Researcher: The target is a RelE/StbE family addiction module toxin from Bacillota: MDNQINYAPKAREDLLKIKSYIEEETGDIELAKKTVLDIVTTNDSLSAFPEMGQRLLINMGSKIEYRYLLCHNYLSFYRYLDQTIYIDRILNSRRDYLKILLDEVH

The starting design is a 74-residue minibinder: NPPKKNIDKELVHFFLGKLPPEAVDEIIELLEDGEEDEAIRATRKAAERAGKSPKSIEVIMEKIKVAITLNKGQ

The two are predicted to dock like this:
């Protein structure tokens, strides 16, 4: 339980976009909050279990293994390096997240 | 005084749940006043006063950053 968790600025903005989307689509502010809190709580497990996420199955051109955790319909994409978990993006599982992630590498 | 910012207090308490509620209330007051830098500094001081380890403090500091971002959307 000693690994630090770091949310990239884009990942924090992704959480805000998720919250806003759910509020707009459902009119349910409490559901929107619960969803983003559940995502963060799920990611907190990485502090103790940094490799629990599924491996991303495509070569990203990186020497660092990309992994993800699923919570509701959202994937938290992360890297584990030097006792720190870097959460880079939090994206809907139905999006073309491989394209999104590859574009950010370039 | 400029109008206070609308801060989701439950959300801040959730992310800062390892800190004493009174300290979180003070941090919320700073956020409502638009004093984000002071709120961040107050968060670290509250964690230090609560006896949190250096690693736990850094987790708490990431949590206040998430809470601030989520409040910007109102």
């Amino acid at each position: 339980m000693d690994n630090q968790i770091n949310y990239a600025p884009k990942a924090r903005e992704d959480l805000l976009k998720i919250k806003s989307y759910i509020e707009e689509e459902t009119g349910d502010i409490e559901l929107a909050k619960k969803t983003v809190l559940d995502i963060v709580t799920t990611n907190d497990s990485l502090s103790a279990f940094p490799e629990m996420g599924q491996r991303l199955l495509i070569n990203m051109g990186s020497k660092i293994e990309y992994r993800y955790l699923l919570c509701h319909n959202y994937l938290s994409f992360y890297r584990y390096l030097d006792q720190t978990i870097y959460i880079d993006r939090i994206l809907n599982s139905r999006r073309d997240y491989l394209k999104i992630l590859l574009d950010e590498v370039h | 005084n400029p109008p206070k910012k609308n801060i989701d207090k439950e959300l801040v308490h959730f992310f800062l749940g390892k800190l004493p509620p009174e300290a979180v209330d003070e941090i919320i007051e700073l956020l409502e006043d638009g004093e984000e830098d002071e709120a961040i500094r107050a968060t670290r001081k509250a964690a230090e006063r609560a006896g949190k380890s250096p690693k736990s403090i850094e987790v708490i500091m990431e949590k206040i950053k998430v809470a601030i971002t989520l409040n910007k959307g109102q």

Where do they meet?

Modeller: Binder helix 4 runs along the target's strand from Q4 to Y7 and on to its helical residues R12, L15 and L16. Binder helix 1 faces target K33, L37 and V40. Every structure and outcome here is a computed prediction, untested by experiment.

Researcher: True or false: compared with the start, F14I with E62S changes predicted binding very little.

Modeller: True, so the start remains the current lead. Binder I14 rests on target L37, as the phenylalanine does. At binder 62, serine gives up contact with target N6 and hydrogen-bonds to the backbone of I5 instead of Y7.

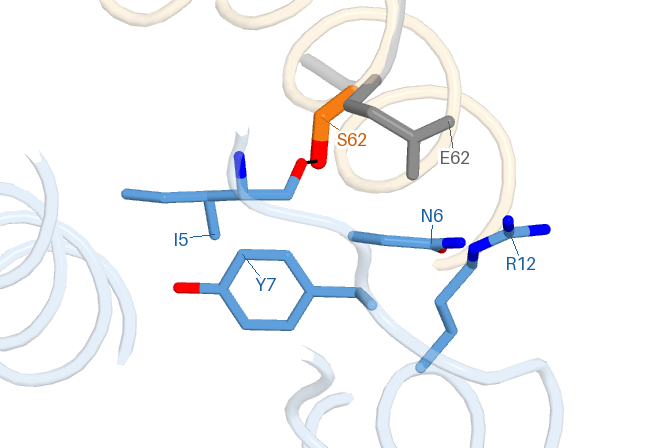
E62S beside target I5, N6, Y7 and R12, with the old side chain gray, the new one orange and target residues blue. The close-ups each come from a single predicted structure, whose polar contacts are dashed; the text follows the consensus of the predictions, so the two can differ.

Researcher: Should the E58S and L70E design be considered a downgrade from the current lead?

Modeller: Yes, a large predicted downgrade, with no reliable bound arrangement. In the lead, binder E58 only grazes target Q4, while L70 lies against target L15 and L16. Putting a charge against those leucines is the likelier problem.

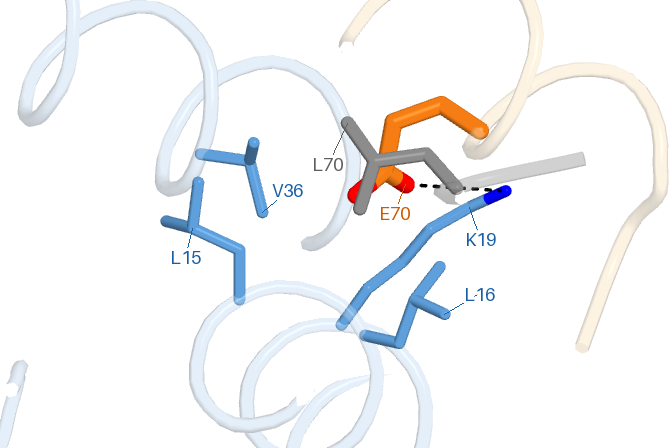
L70E with target L15, L16, K19 and V36.

Researcher: Would D8W with T69R be preferred for engaging the target?

Modeller: No, the current lead is predicted to bind far better, and the variant cannot be placed with confidence. The edits remove the binder loop's salt bridge to target K33 and a threonine that hydrogen-bonds to target R12. The new arginine may also repel R12.

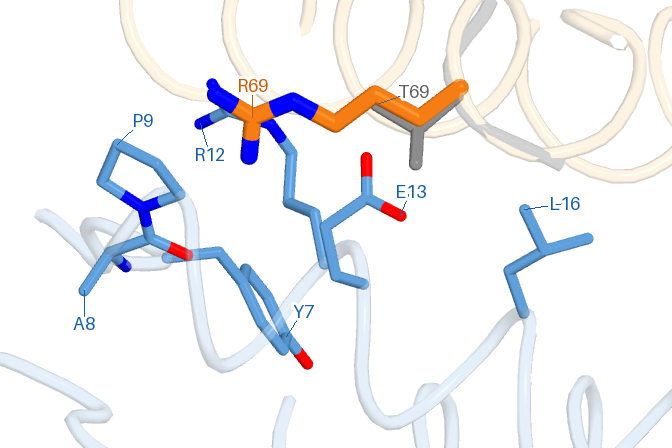
T69R laid onto the earlier design's pose, near target R12, E13 and L16.

Researcher: Is F15L with E62S tolerated without loss of predicted affinity?

Modeller: Yes, and predicted affinity even improves greatly, making this the current lead. Binder L15 keeps the contacts with target L37 and V40, S62 bonds to the target's Y7 backbone, and K55 gains a hydrogen bond to target Q83. Leucine may fit this nonpolar patch better than a ring, though neither edit appears alone.

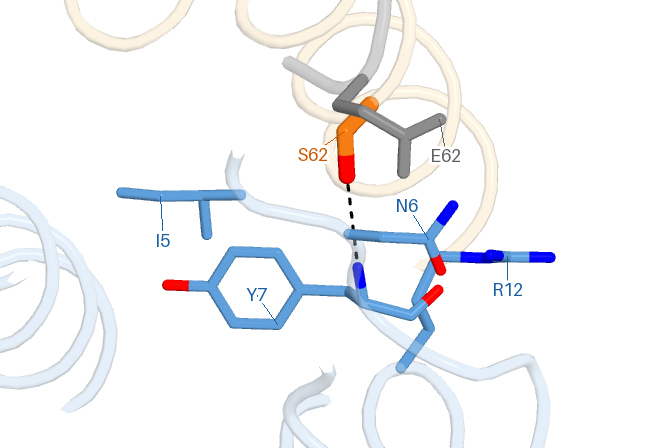
E62S with target I5, N6, Y7 and R12.

Researcher: Give me a call on S56Q with E58G: keep, cut, or indifferent?

Modeller: Keep; predicted binding improves, and both edits join the current lead. The contacts don't explain it. Binder 56 has no steady partner either way, and G58 only brushes target Q4 and I5, where the glutamate sits against Q4.

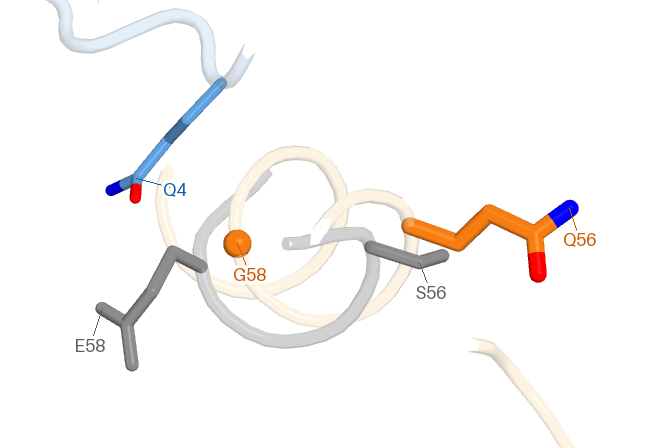
E58G and S56Q with target Q4.

Researcher: I'm tempted to drop L15T with K72M. Would that mean missing a better binder?

Modeller: No, drop it; predicted binding declines sharply. Binder T15 hardly reaches target L37 and loses V40, while position 72 skims target L16 either way. Threonine is probably too short and polar to cover the patch.

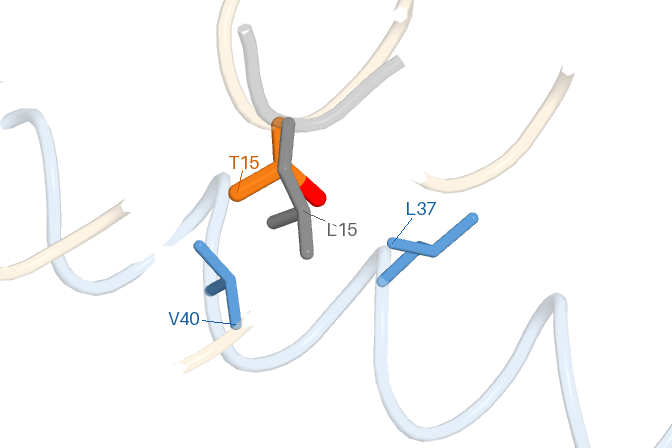
Binder L15T with target L37 and V40.

Researcher: True or false: L11M with V66A makes little difference to modelled binding.

Modeller: False; modelled binding deteriorates badly, and no dependable complex emerges. In the lead, binder L11 leans on target K33, and V66 on target Y7 and R12. Alanine may leave a hollow there, though the flexible methionine could also contribute.

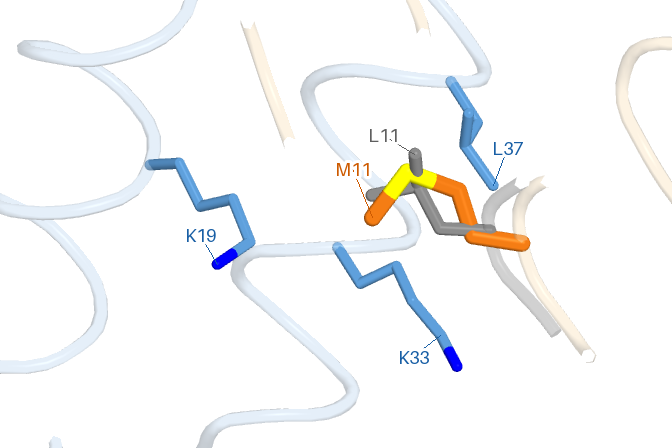
L11M with target K19, K33 and L37.

Researcher: Does V59T with V66I count as a downgrade?

Modeller: No, a predicted upgrade, and it becomes the current lead. Binder 59 trades contact with target Q4 for a hydrogen bond to the I5 backbone, a natural partner for a hydroxyl. Binder I66 keeps target Y7 and R12, and with its extra carbon also reaches target L15. Either edit, or both, could be responsible.

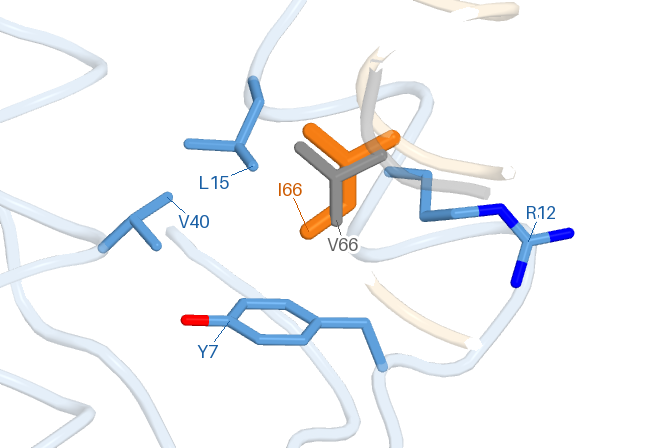
V66I with target Y7, R12, L15 and V40.

Researcher: Would N1M with T59S be preferred over the current lead?

Modeller: No; neither is predicted to bind better, so the lead stands. Binder residue 1 makes no lasting contact in either form. S59 preserves the bond to the target's I5 backbone, suggesting that threonine's methyl group is dispensable.

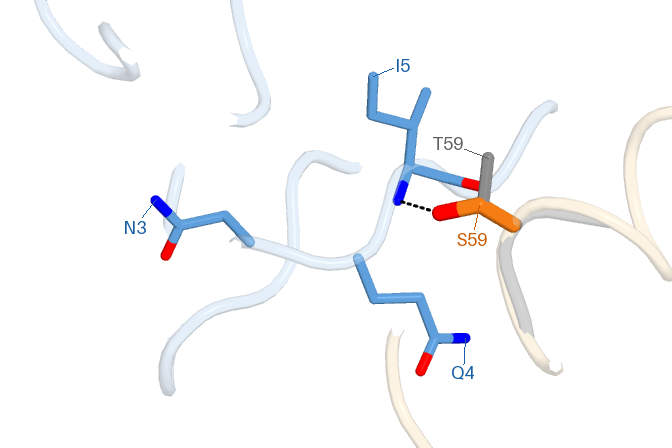
T59S with target N3, Q4 and I5.

Researcher: Are E10Q and K55L tolerated together?

Modeller: Yes, with expected affinity about unchanged, though they aren't carried forward. Binder Q10 turns a salt bridge with target K33 into a hydrogen bond and removes a like charge near target E30, which may balance out. Binder L55 loses the hydrogen bonds to target D2 and Q83 but lies against Q4 and Q83.

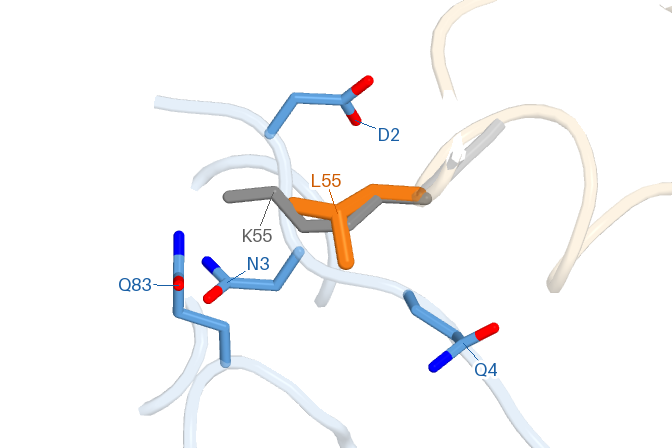
K55L with target D2, N3, Q4 and Q83.

Researcher: Your call on E10D with K55E: keep, cut, or indifferent?

Modeller: Indifferent; computed binding is flat, and the lead stays. The shorter binder D10 scarcely reaches target K33, and E55 touches target D2 and Q4 without lysine's hydrogen bonds. Those polar links seem to add little overall.

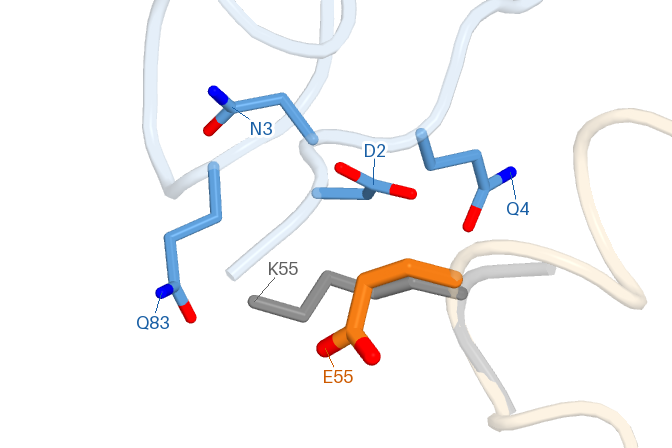
K55E with target D2, N3, Q4 and Q83.

Researcher: If I drop L15R with G73D, do I miss a better binder?

Modeller: No; predicted binding falls steeply. Binder R15 forms a salt bridge with target D44 and still touches V40, but leaves L37. Binder D73 loses a faint contact with target L16, and binder E10 loses its bridge to target K33. The new ion pair apparently cannot make up for what is lost.

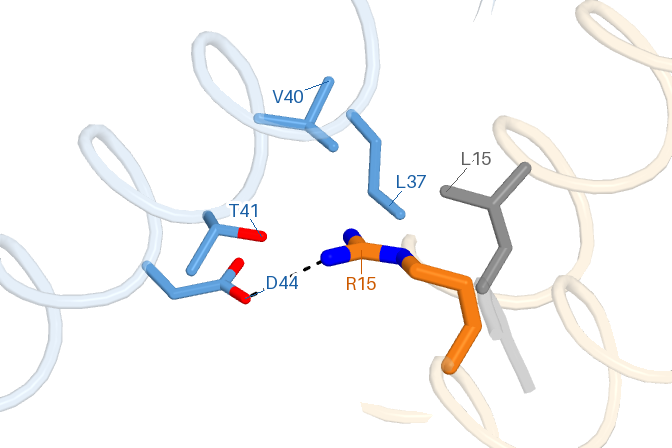
Binder L15R with target L37, V40, T41 and D44.

Researcher: True or false: D8N with L70D leaves predicted binding much as it is.

Modeller: False; it is predicted to be far worse. Binder D70 pairs with target K19 instead of covering target L15 and L16. Binder N8 loses the bridge to target K33, and binder L15 comes off target L37. Both designs with an acid at 70 fare badly, which suggests a need for a nonpolar residue there.

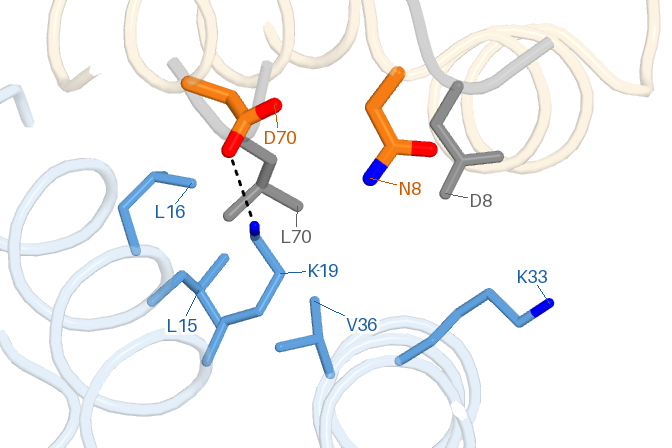
L70D and D8N with target L15, L16, K19 and K33.

Researcher: I'd like to know whether G58L with S62I is a downgrade.

Modeller: Yes, a predicted downgrade, despite added contact: binder L58 meets target Q4, and I62 meets target N6 and Y7. Isoleucine's side chain cannot make serine's hydrogen bond to the target's Y7 backbone, and that may outweigh the extra packing.

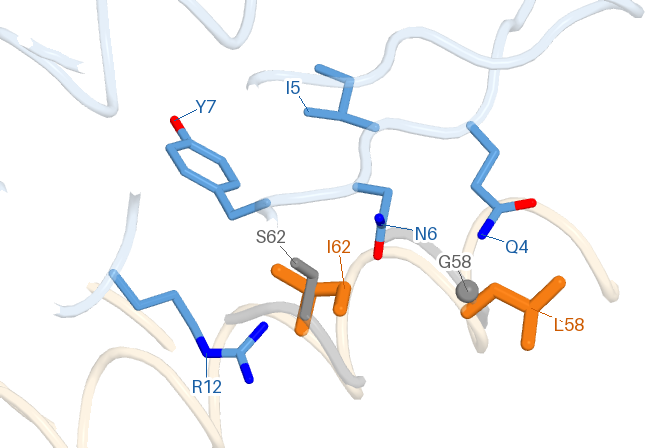
S62I and G58L with target Q4, I5, N6 and Y7.

Researcher: Would you favor F14Y with S62Y over the current lead?

Modeller: No, the lead is expected to bind much better. Binder Y14 still sits on target L37. Y62 contacts target I5 and Y7 and hydrogen-bonds to D44, but the bonds from binder 59 and 62 to the strand backbone disappear, as does binder L15's contact with target V40. The bulky ring may be shifting the binder.

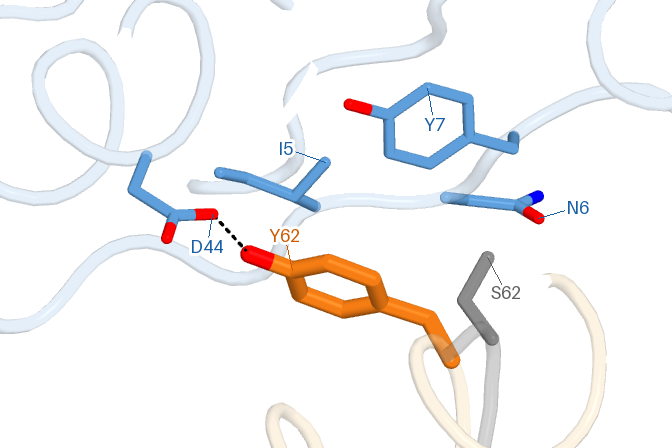
S62Y with target I5, N6, Y7 and D44.

Researcher: Can the lead take K55H with K65E without losing predicted affinity?

Modeller: No, predicted affinity drops heavily, and the binder's placement becomes uncertain. Binder 55, beside target D2, Q4 and Q83, accepts leucine and glutamate in earlier designs, so suspicion falls on K65E. Binder K65 lies against target R12, where an acid might look attractive, so the contacts offer no clear explanation.

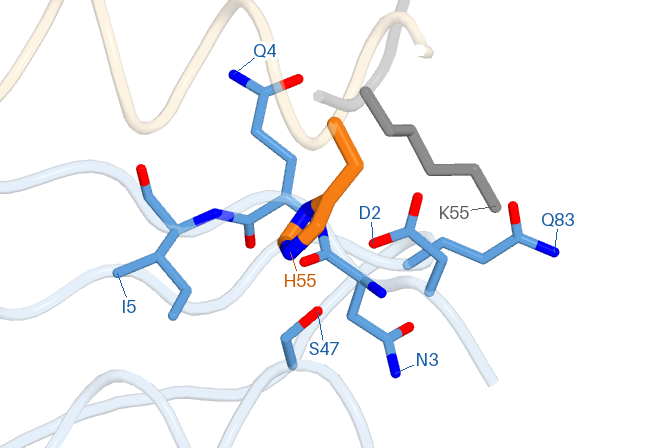
K55H laid onto the earlier design's pose, near target D2, Q4 and Q83.

Researcher: Keep, cut, or indifferent on T59V with I66F?

Modeller: Cut; modelled binding worsens greatly, with no convincing bound structure. Valine at binder 59 lacks the hydroxyl that bonds to target I5. Phenylalanine at 66 may be too large for the space among target Y7, R12 and L15.

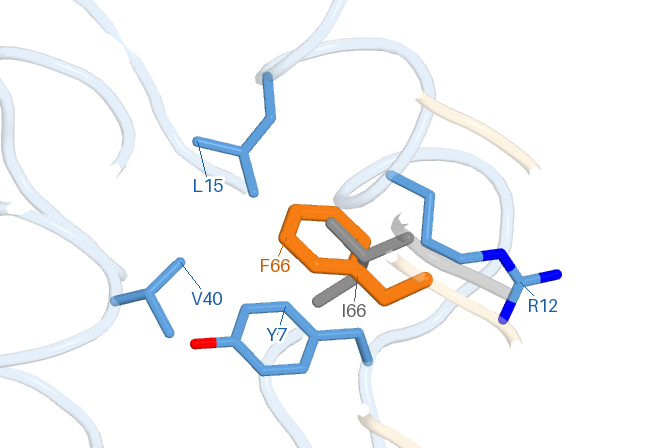
I66F with target Y7, R12, L15 and V40.

Researcher: I'm inclined to leave out S62L with K63R. Would I be passing over a better binder?

Modeller: No, leave it out; predicted binding is far weaker, and there is no trustworthy pose to inspect. Leucine removes the hydroxyl that bonds to the target's Y7 backbone. Arginine keeps the charge at binder 63, but its shape might disturb the salt bridge with target D44.

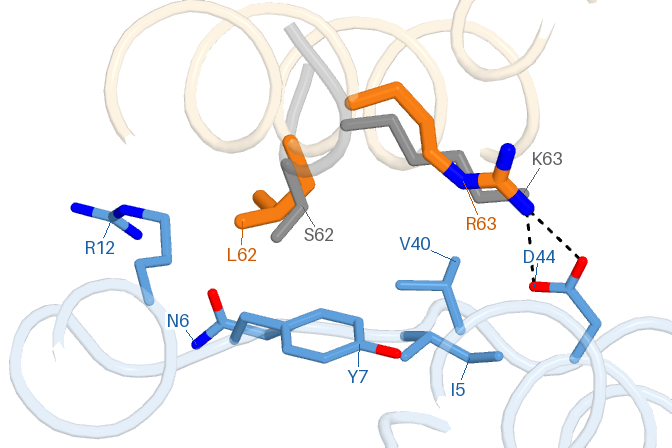
S62L and K63R with target N6, Y7, V40 and D44.

Researcher: True or false: P3K with K55R changes predicted binding very little.

Modeller: True, and the lead is unchanged. Binder position 3 has no stable contact either way. R55 keeps lysine's hydrogen bonds to target D2 and Q83, and binder S53 adds one to D2 without evident benefit.

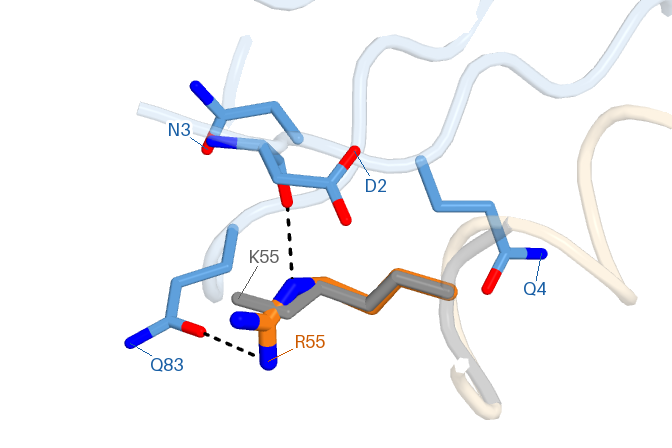
K55R with target D2, N3, Q4 and Q83.

Researcher: Which design is best overall?

Modeller: The one carrying F15L, S56Q, E58G, V59T, E62S and V66I: NPPKKNIDKELVHFLLGKLPPEAVDEIIELLEDGEEDEAIRATRKAAERAGKSPKQIGTIMSKIKIAITLNKGQ

It is predicted to bind far better than the start, and its interface is modelled with confidence.

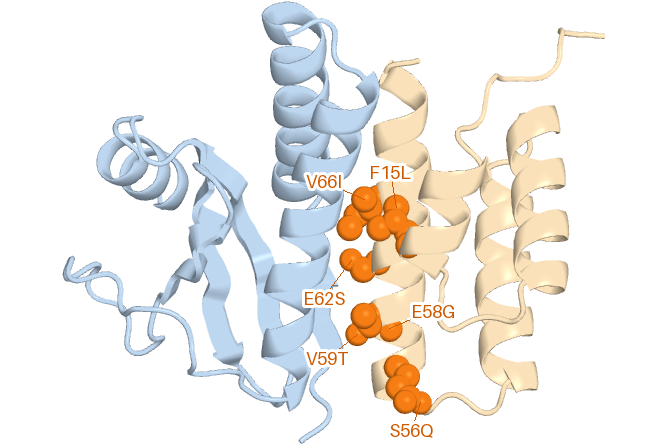
The final complex, with the target pale blue, the binder pale orange and side chains that differ from the start as orange spheres.

Researcher: What does this target want from a binder?

Modeller: The predictions favor medium-sized aliphatic side chains on its nonpolar surfaces: leucine at binder 15 against target L37 and V40, isoleucine at 66 against target Y7, R12 and L15, and leucine at 70 against target L15 and L16. Along the target's strand, they favor small hydroxyl residues that bond to the backbone, with threonine or serine at binder 59 and serine at 62.

The best design also retains binder D8 and K63 in salt bridges with target K33 and D44, binder L11 against target K33, and binder K65 and T69 against target R12. Binder positions 10 and 55 look permissive, and 14 appears to accept isoleucine.

Because the edits come in pairs, single-position lessons are inferences. With that caution, the predictions argue against polar or charged residues at binder 15, acids at 70, alanine or phenylalanine at 66, and bulky nonpolar or aromatic residues at 62, even where they offer a new salt bridge or extra contact.